Designing a minibinder against an RNA cyclic phosphodiesterase

A histidine, set two places ahead of a threonine, is the signature residue of this site on RNA 2',3'-cyclic phosphodiesterase from the Parcubacteria group. Every structure and outcome here is computed by a prediction model, and binding has not been measured.

Target sequence: MLHRLFFAINIPDDIRTELVKYQEKWRRYPVRWTKPENLHFTALFLGNVDDEQLIILRQKARGMLNSFRPFALKLTEITLGPPQGLANMVWATAVADPEPAAADLSDALFQIARAAKIAPPNETRPLQLHLTLGRAKGPHLKGVPIAATLEAAFAVDCVDLMESTLREDGPRYRVVASYNLYENIRTRRCG

Starting binder, 63 residues: MKLSMEESREILIRYFRRMARRYGGDDFGALIRLLEDDPDYAAEVEEIFADPEYRNAVLDALR

Modelled complex:
């Protein structure tokens, strides 16, 4: 059986509540807004993964991610994305603190995927870390006055392995597994 | 310049794949499936390539 999988950084409830206020502020624009429960940052997209690869992936992720240090994500703005191209998405952008940490996490996840004989299709160092708040109902959103400055931040101490299934009303996500990152002090964020 | 609807859709699929590769995430893959499965969305793609500004933005992103 094939699973469409990705590793995600899911957002805490207070961040979700703040972002949903912007979705409601702009609800009349021609945007298909992402369901609040689906709001996330993608750490690494894996594509289609079979059952045997999934077993290995979970084993390697458990073994490797518990030594990866937690970091912070600082939200920066809501803007149309991608910045070069159609501007057909509404993004909340972020930077990691320390700055290389999100890309370093993606590199670690890439090595885990390769150990499971998965060839992830995406770059491990994406040009812009983002969360998709919505997508255009039509071809683009250029000229629609969607913009905001964000000053929220949250701790990344858990990475979720997510499965995506397409339904007629959009993607549905479920958590297949959760992985706590390393902590010298016993503070748990998964679950 | 005239492109068929099929040619325009193929260019946009390549664009979304390029964006998925560069920015990550699963959202561009969902748009590719919409282009393939939803005739109303596929018809809207033709409007992108009727407007030279947006056609050139897509083509420039593929270069």
């Amino acid at each position: 059986m094939l699973h469409r999988l990705f590793f995600a950084i899911n957002i805490p409830d207070d961040i979700r509540t703040e972002l949903v206020k912007y979705q409601e502020k702009w609800r009349r624009y021609p945007v298909r807004w992402t369901k609040p429960e689906n709001l996330h940052f993608t750490a690494l997209f894996l594509g289609n993964v079979d059952d045997e690869q999934l077993i290995i992936l979970r084993q390697k992720a458990r073994g490797m991610l518990n030594s990866f240090r937690p970091f912070a994500l600082k939200l920066t703005e809501i803007t149309l994305g991608p910045p070069q191209g159609l501007a057909n998405m509404v993004w909340a952008t972020a930077v990691a603190d320390p700055e290389p940490a999100a890309a370093d996490l993606s590199d670690a996840l890439f090595q885990i995927a390769r150990a499971a004989k998965i060839a992830p299709p995406n770059e491990t160092r994406p040009l812009q870390l983002h969360l998709t708040l919505g997508r255009a109902k039509g071809p683009h959103l250029k000229g629609v006055p969607i913009a905001a400055t964000l000053e929220a931040a949250f701790a990344v101490d858990c990475v979720d392995l997510m499965e995506s299934t397409l339904r007629e009303d959009g993607p549905r996500y479920r958590v297949v597994a959760s992985y706590n990152l390393y902590e010298n002090i016993r503070t748990r964020r998964c679950g | 310049m005239k492109l068929s609807m099929e040619e325009s859709r193929e260019i946009l699929i390549r664009y979304f794949r390029r964006m998925a590769r560069r920015y990550g995430g699963d959202d561009f893959g969902a748009l590719i499936r919409l282009l393939e499965d939803d005739p109303d969305y596929a018809a809207e793609v033709e409007e992108i390539f009727a407007d030279p500004e947006y056609r050139n933005a897509v083509l420039d992103a593929l270069r």

Each variant is made from, and compared with, the best design so far, called the template. Mutated residues belong to the binder, and the partners they contact belong to the target.

Y15F+G25L alters helix 1 and the following loop. The starting design has no reliable pose, so the old residues have no assignable contacts. Predicted affinity decreases. The variant cannot be placed reliably either, leaving the cause unknown.

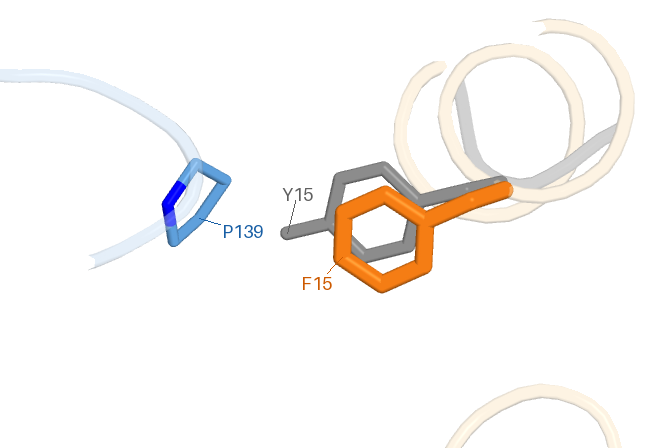
Y15F near target Pro139, with the old binder overlaid on the new pose, the old side chain gray, the new one orange and target residues blue. Here and below, any dashes link polar atoms that lie close in one sampled model; some don't hold up in repeat predictions, and the text doesn't count them.

D26E+D27V replaces neighboring aspartates in helix 2, again without known partners. This variant underperforms in silico. Its pose remains uncertain, so contacts offer no explanation.

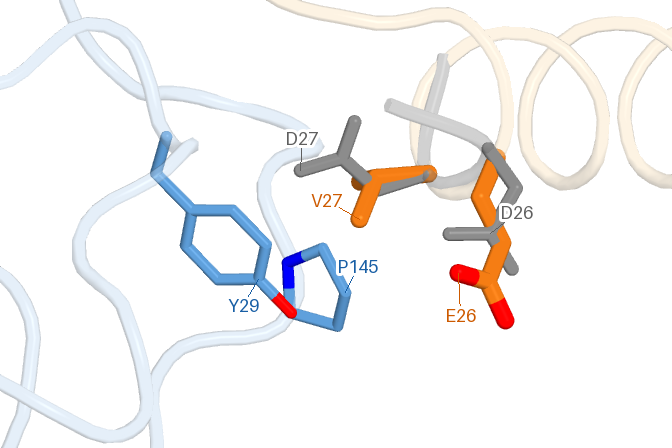
D26E+D27V near target Tyr29 and Pro145, with the old binder overlaid on the new pose.

E47A shortens a helix 3 glutamate whose surroundings are equally undefined. Predicted binding is improved, and this becomes the template. A credible pose emerges, with Ala47 against Pro139. A methyl group probably suits the nonpolar proline ring better than a carboxylate does.

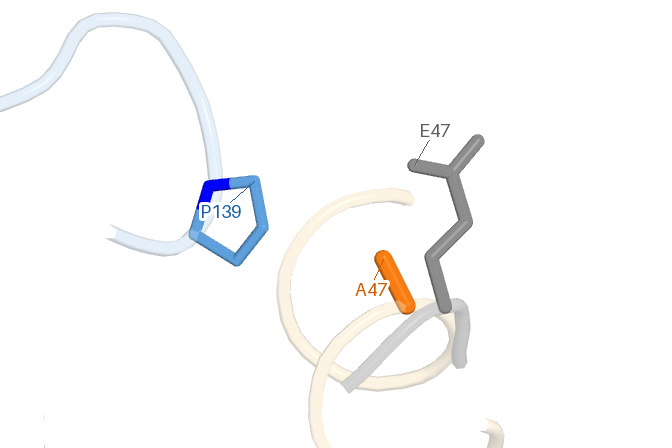
E47A beside target Pro139.

D26E+D27A acts on aspartates that now have partners. Asp26 hydrogen-bonds to His40, Thr42 and Tyr173 and rests against Phe45, while Asp27 hydrogen-bonds to His130 and Thr132 and touches Met89. Predicted affinity decreases sharply, and no reliable pose survives. Lengthening one acid and removing the other probably disrupts this polar network, though their effects cannot be separated.

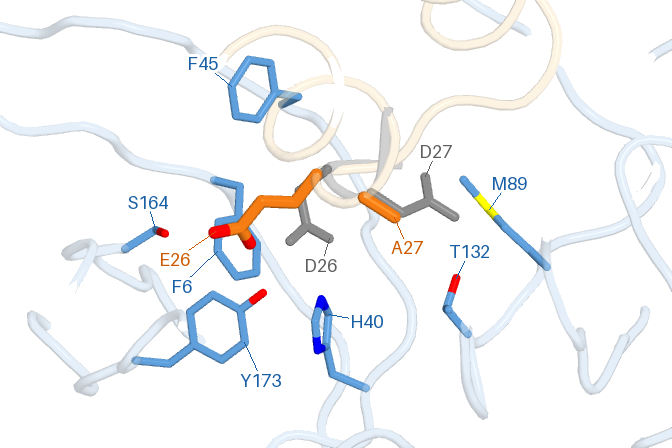
D26E+D27A overlaid on the template's pose, near target His40, Phe45, Thr132 and Tyr173.

D27V+E44I replaces Asp27, the partner of His130 and Thr132, and helix 3's Glu44, which lies against Gly138. The variant is expected to be a much weaker binder. Its placement becomes uncertain. Valine offers the histidine and threonine no polar group, a plausible cause, although both mutations remain suspects.

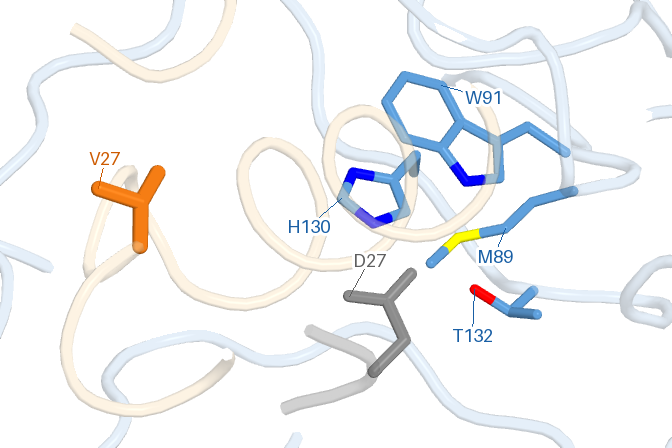
D27V overlaid on the template's pose, near target Met89, His130 and Thr132.

G29E+E44I pairs the same replacement of Glu44, beside Gly138, with a mutation of helix 2's Gly29, which only grazes Arg4. Predicted affinity increases greatly, and both mutations are carried forward. Glu29 forms a salt bridge with Arg4, hydrogen-bonds to Asn122 and leans on Phe45, while Ile44 covers Gly138 and Pro139. Either could supply the gain, but isoleucine's presence here points to D27V as the previous variant's likely problem.

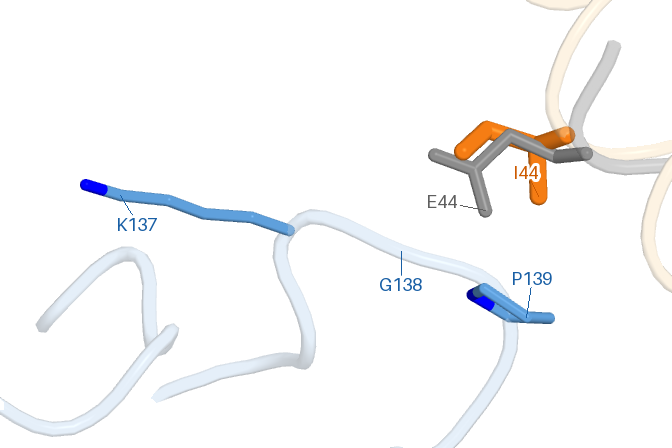
E44I beside target Lys137, Gly138 and Pro139.

D26S+E29M removes the acid bonded to His40, Thr42 and Tyr173, together with the acid paired with Arg4. Predicted binding is greatly reduced. Ser26 retains His40 and Thr42 but loses Tyr173 and Phe45. Met29 touches Phe45 and bonds to Arg4 through the backbone, without the salt bridge or the Asn122 bond. Losing both charges probably matters at a site containing histidines and arginines.

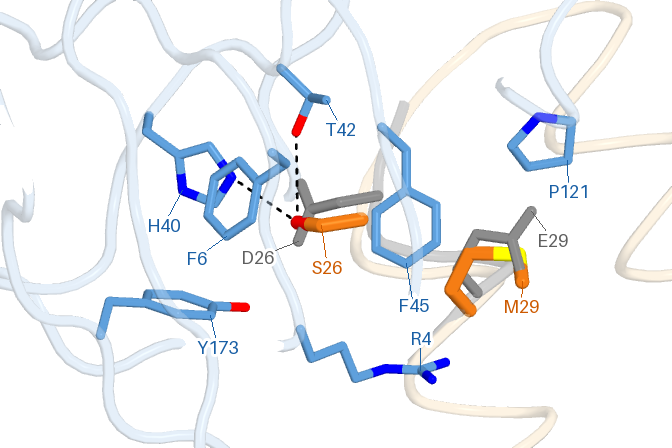
D26S+E29M among target Arg4, His40, Thr42, Phe45 and Tyr173.

In F28Y+R33A, both positions lie in helix 2. Phe28 nestles against Pro82, Met89 and Trp91, while Arg33 touches Leu166 and the similarly charged Arg4. The pair is predicted to weaken binding. Tyr28 loses Pro82, and Ala33 only brushes Leu166. Poorer packing may outweigh any relief from charge repulsion.

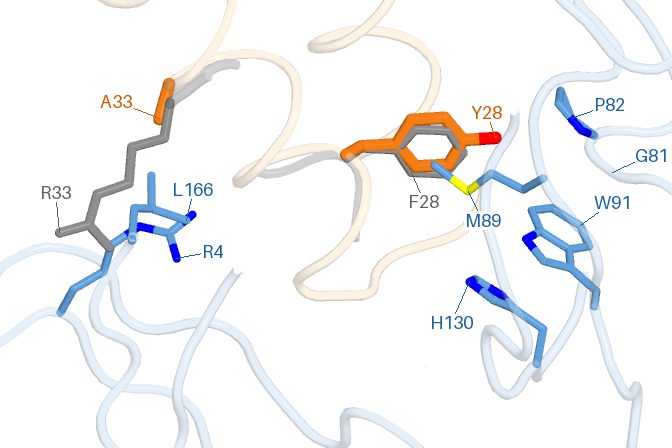
F28Y+R33A near target Arg4, Pro82, Met89, Trp91 and Leu166.

D26W puts tryptophan where aspartate bonds to His40, Thr42 and Tyr173, beside Phe6 and Phe45. Predicted affinity decreases steeply, and the pose becomes unreliable. This single mutation isolates the importance of position 26: despite the aromatic neighbors, the pocket appears to need a compact hydrogen-bond acceptor.

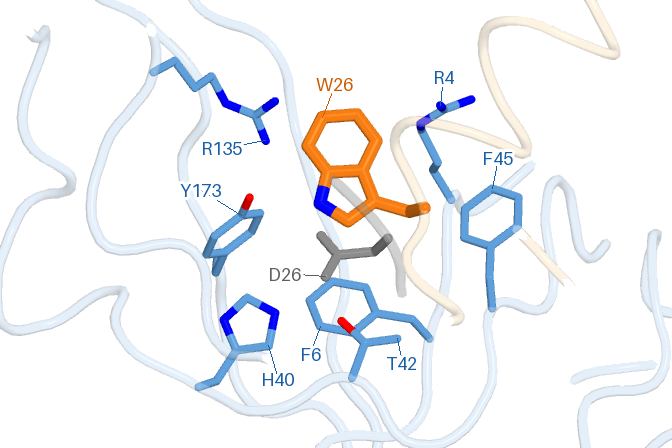
D26W among target Phe6, His40, Thr42, Phe45 and Tyr173.

F16Y+A30D changes helix 1's Phe16, which touches Leu86, and helix 2's Ala30, which has no lasting partner. The variant outperforms in silico and becomes the template. Tyr16 keeps Leu86 and hydrogen-bonds to Asn88, while Asp30 forms a salt bridge with Arg4. Binder Arg21 and Arg22 also gain backbone bonds to Glu123 and Leu127, respectively. Both new side chains find polar partners, so either may contribute.

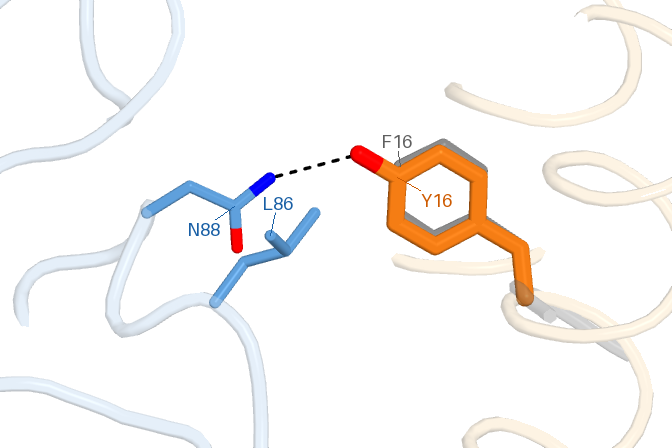
F16Y beside target Leu86 and Asn88.

D27E lengthens the acid that bonds to His130 and Thr132 and touches Met89. Predicted binding is essentially unchanged, and the template stays. Glu27 keeps only packing against Thr132, and binder Leu31 loses Met89. Since the hydrogen bonds vanish at little cost, negative charge may matter more here than exact geometry.

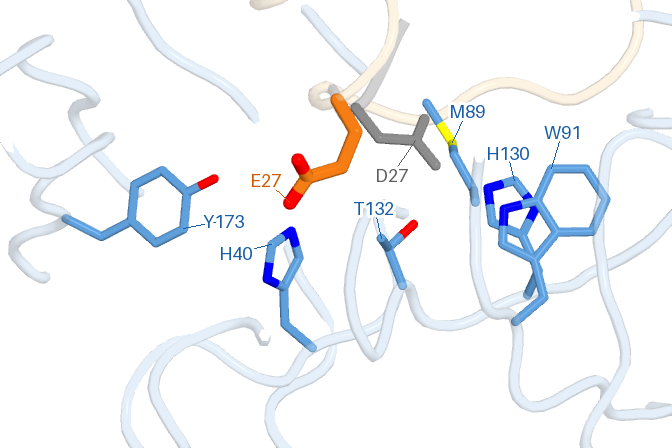
D27E near target Met89, His130 and Thr132.

E29P+E53R replaces Glu29, now contacting Arg4, Phe45 and Asn122, and helix 4's Glu53, which forms a salt bridge with Lys142. Predicted affinity stays about level, so neither mutation is kept. Pro29 retains Phe45 and the backbone bond to Arg4 but loses Asn122, and Arg53 has no steady partner. New salt bridges from binder Asp27 and Asp30 to Arg135 may compensate.

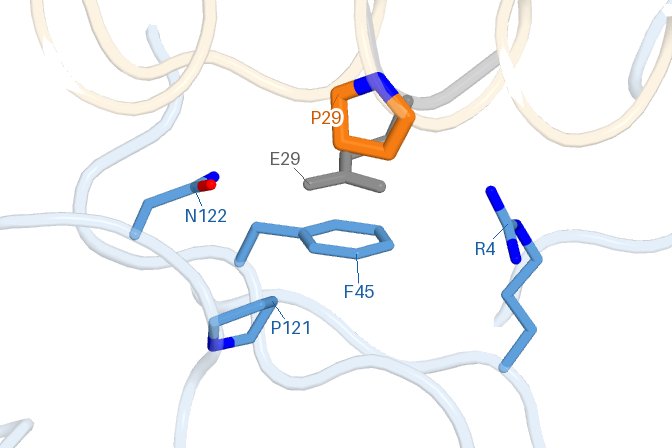
E29P near target Arg4, Phe45 and Asn122.

L31F+Y54Q alters helix 2's Leu31, which touches Met89, and helix 4's Tyr54, which hydrogen-bonds to His140 and lies against it and Lys142. The variant is expected to be a stronger binder and takes over as template. Phe31 spans Asn88, Met89 and Arg135, while Gln54 rests on Leu86 and His140, and binder Tyr16 loses Leu86. The ring's broader reach may help, but neither mutation is tested alone.

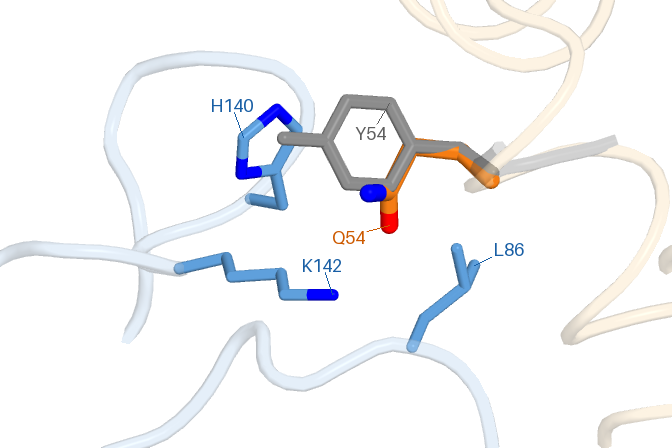
Y54Q among target Leu86, His140 and Lys142.

Y15G+D51N removes a helix 1 tyrosine that covers Gly85 and Leu86 and bonds to the Leu86 backbone, and neutralizes a loop aspartate that skims His140. Predicted binding is strongly reduced. Neither new residue holds a contact, binder Phe31 loses Met89 and Arg135, and Ala47 leaves Pro139. The missing ring is the likelier cause, and glycine may also loosen the helix.

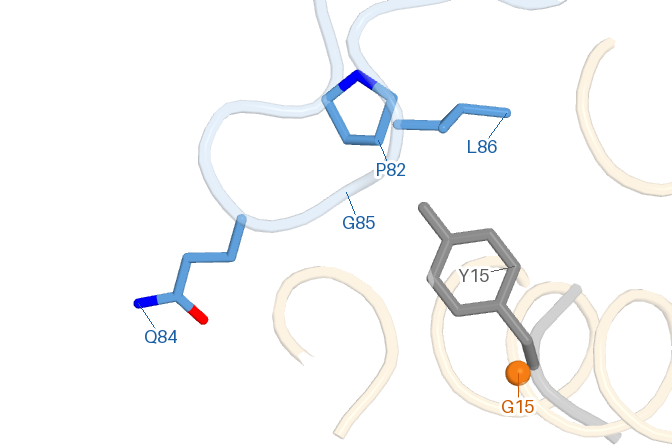
Y15G near target Pro82, Gln84, Gly85 and Leu86.

D40S+D51S replaces helix 3's Asp40, which has no stable partner, and Asp51, at the fringe of His140. Predicted binding is effectively unchanged, and the template stays. Neither serine engages the target. Both positions seem peripheral, which further implicates Y15G in the preceding loss.

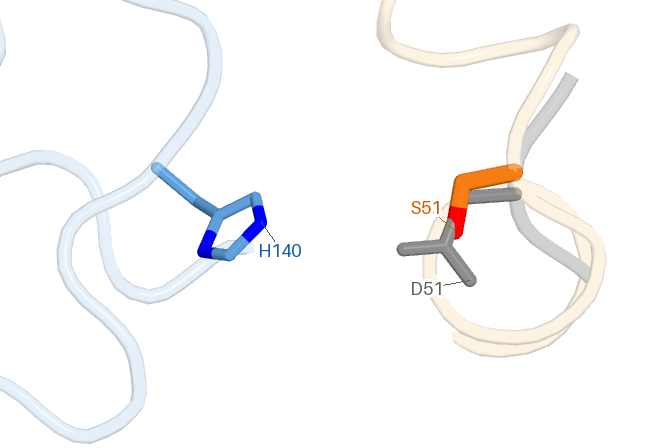
D51S near target His140.

The best design carries F16Y+G29E+A30D+L31F+E44I+E47A+Y54Q. It has a confidently modelled interface and far outperforms the start in silico.

Final sequence: MKLSMEESREILIRYYRRMARRYGGDDFEDFIRLLEDDPDYAAIVEAIFADPEQRNAVLDALR

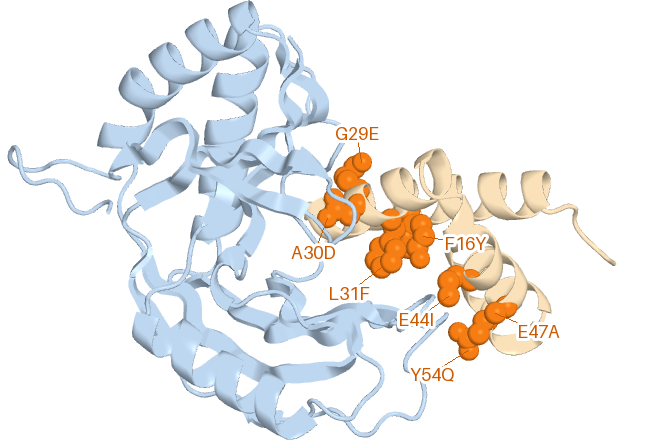
The final complex, with the target pale blue, the binder pale orange and side chains that differ from the start as orange spheres.

The predictions favor an acidic helix 2 at the center of the interface. Binder position 26 suits aspartate, facing target His40, Thr42 and Tyr173, and position 27 accepts either acid near Thr132. An acid at 30 complements target Arg4, while glutamate at 29 appears replaceable once that acid is present.

Around this polar center, the predictions favor binder phenylalanines at 28 and 31 against target Met89, tyrosines at 15 and 16 toward Leu86 and Asn88, and nonpolar residues at 44 and 47 over Pro139. Binder positions 40 and 51 tolerate serine. The clearest change to avoid is a bulky residue at 26. With less certainty, because the evidence comes from paired mutations, the predictions also discourage nonpolar residues at 27, removing the ring at 15, and combining tyrosine at 28 with alanine at 33.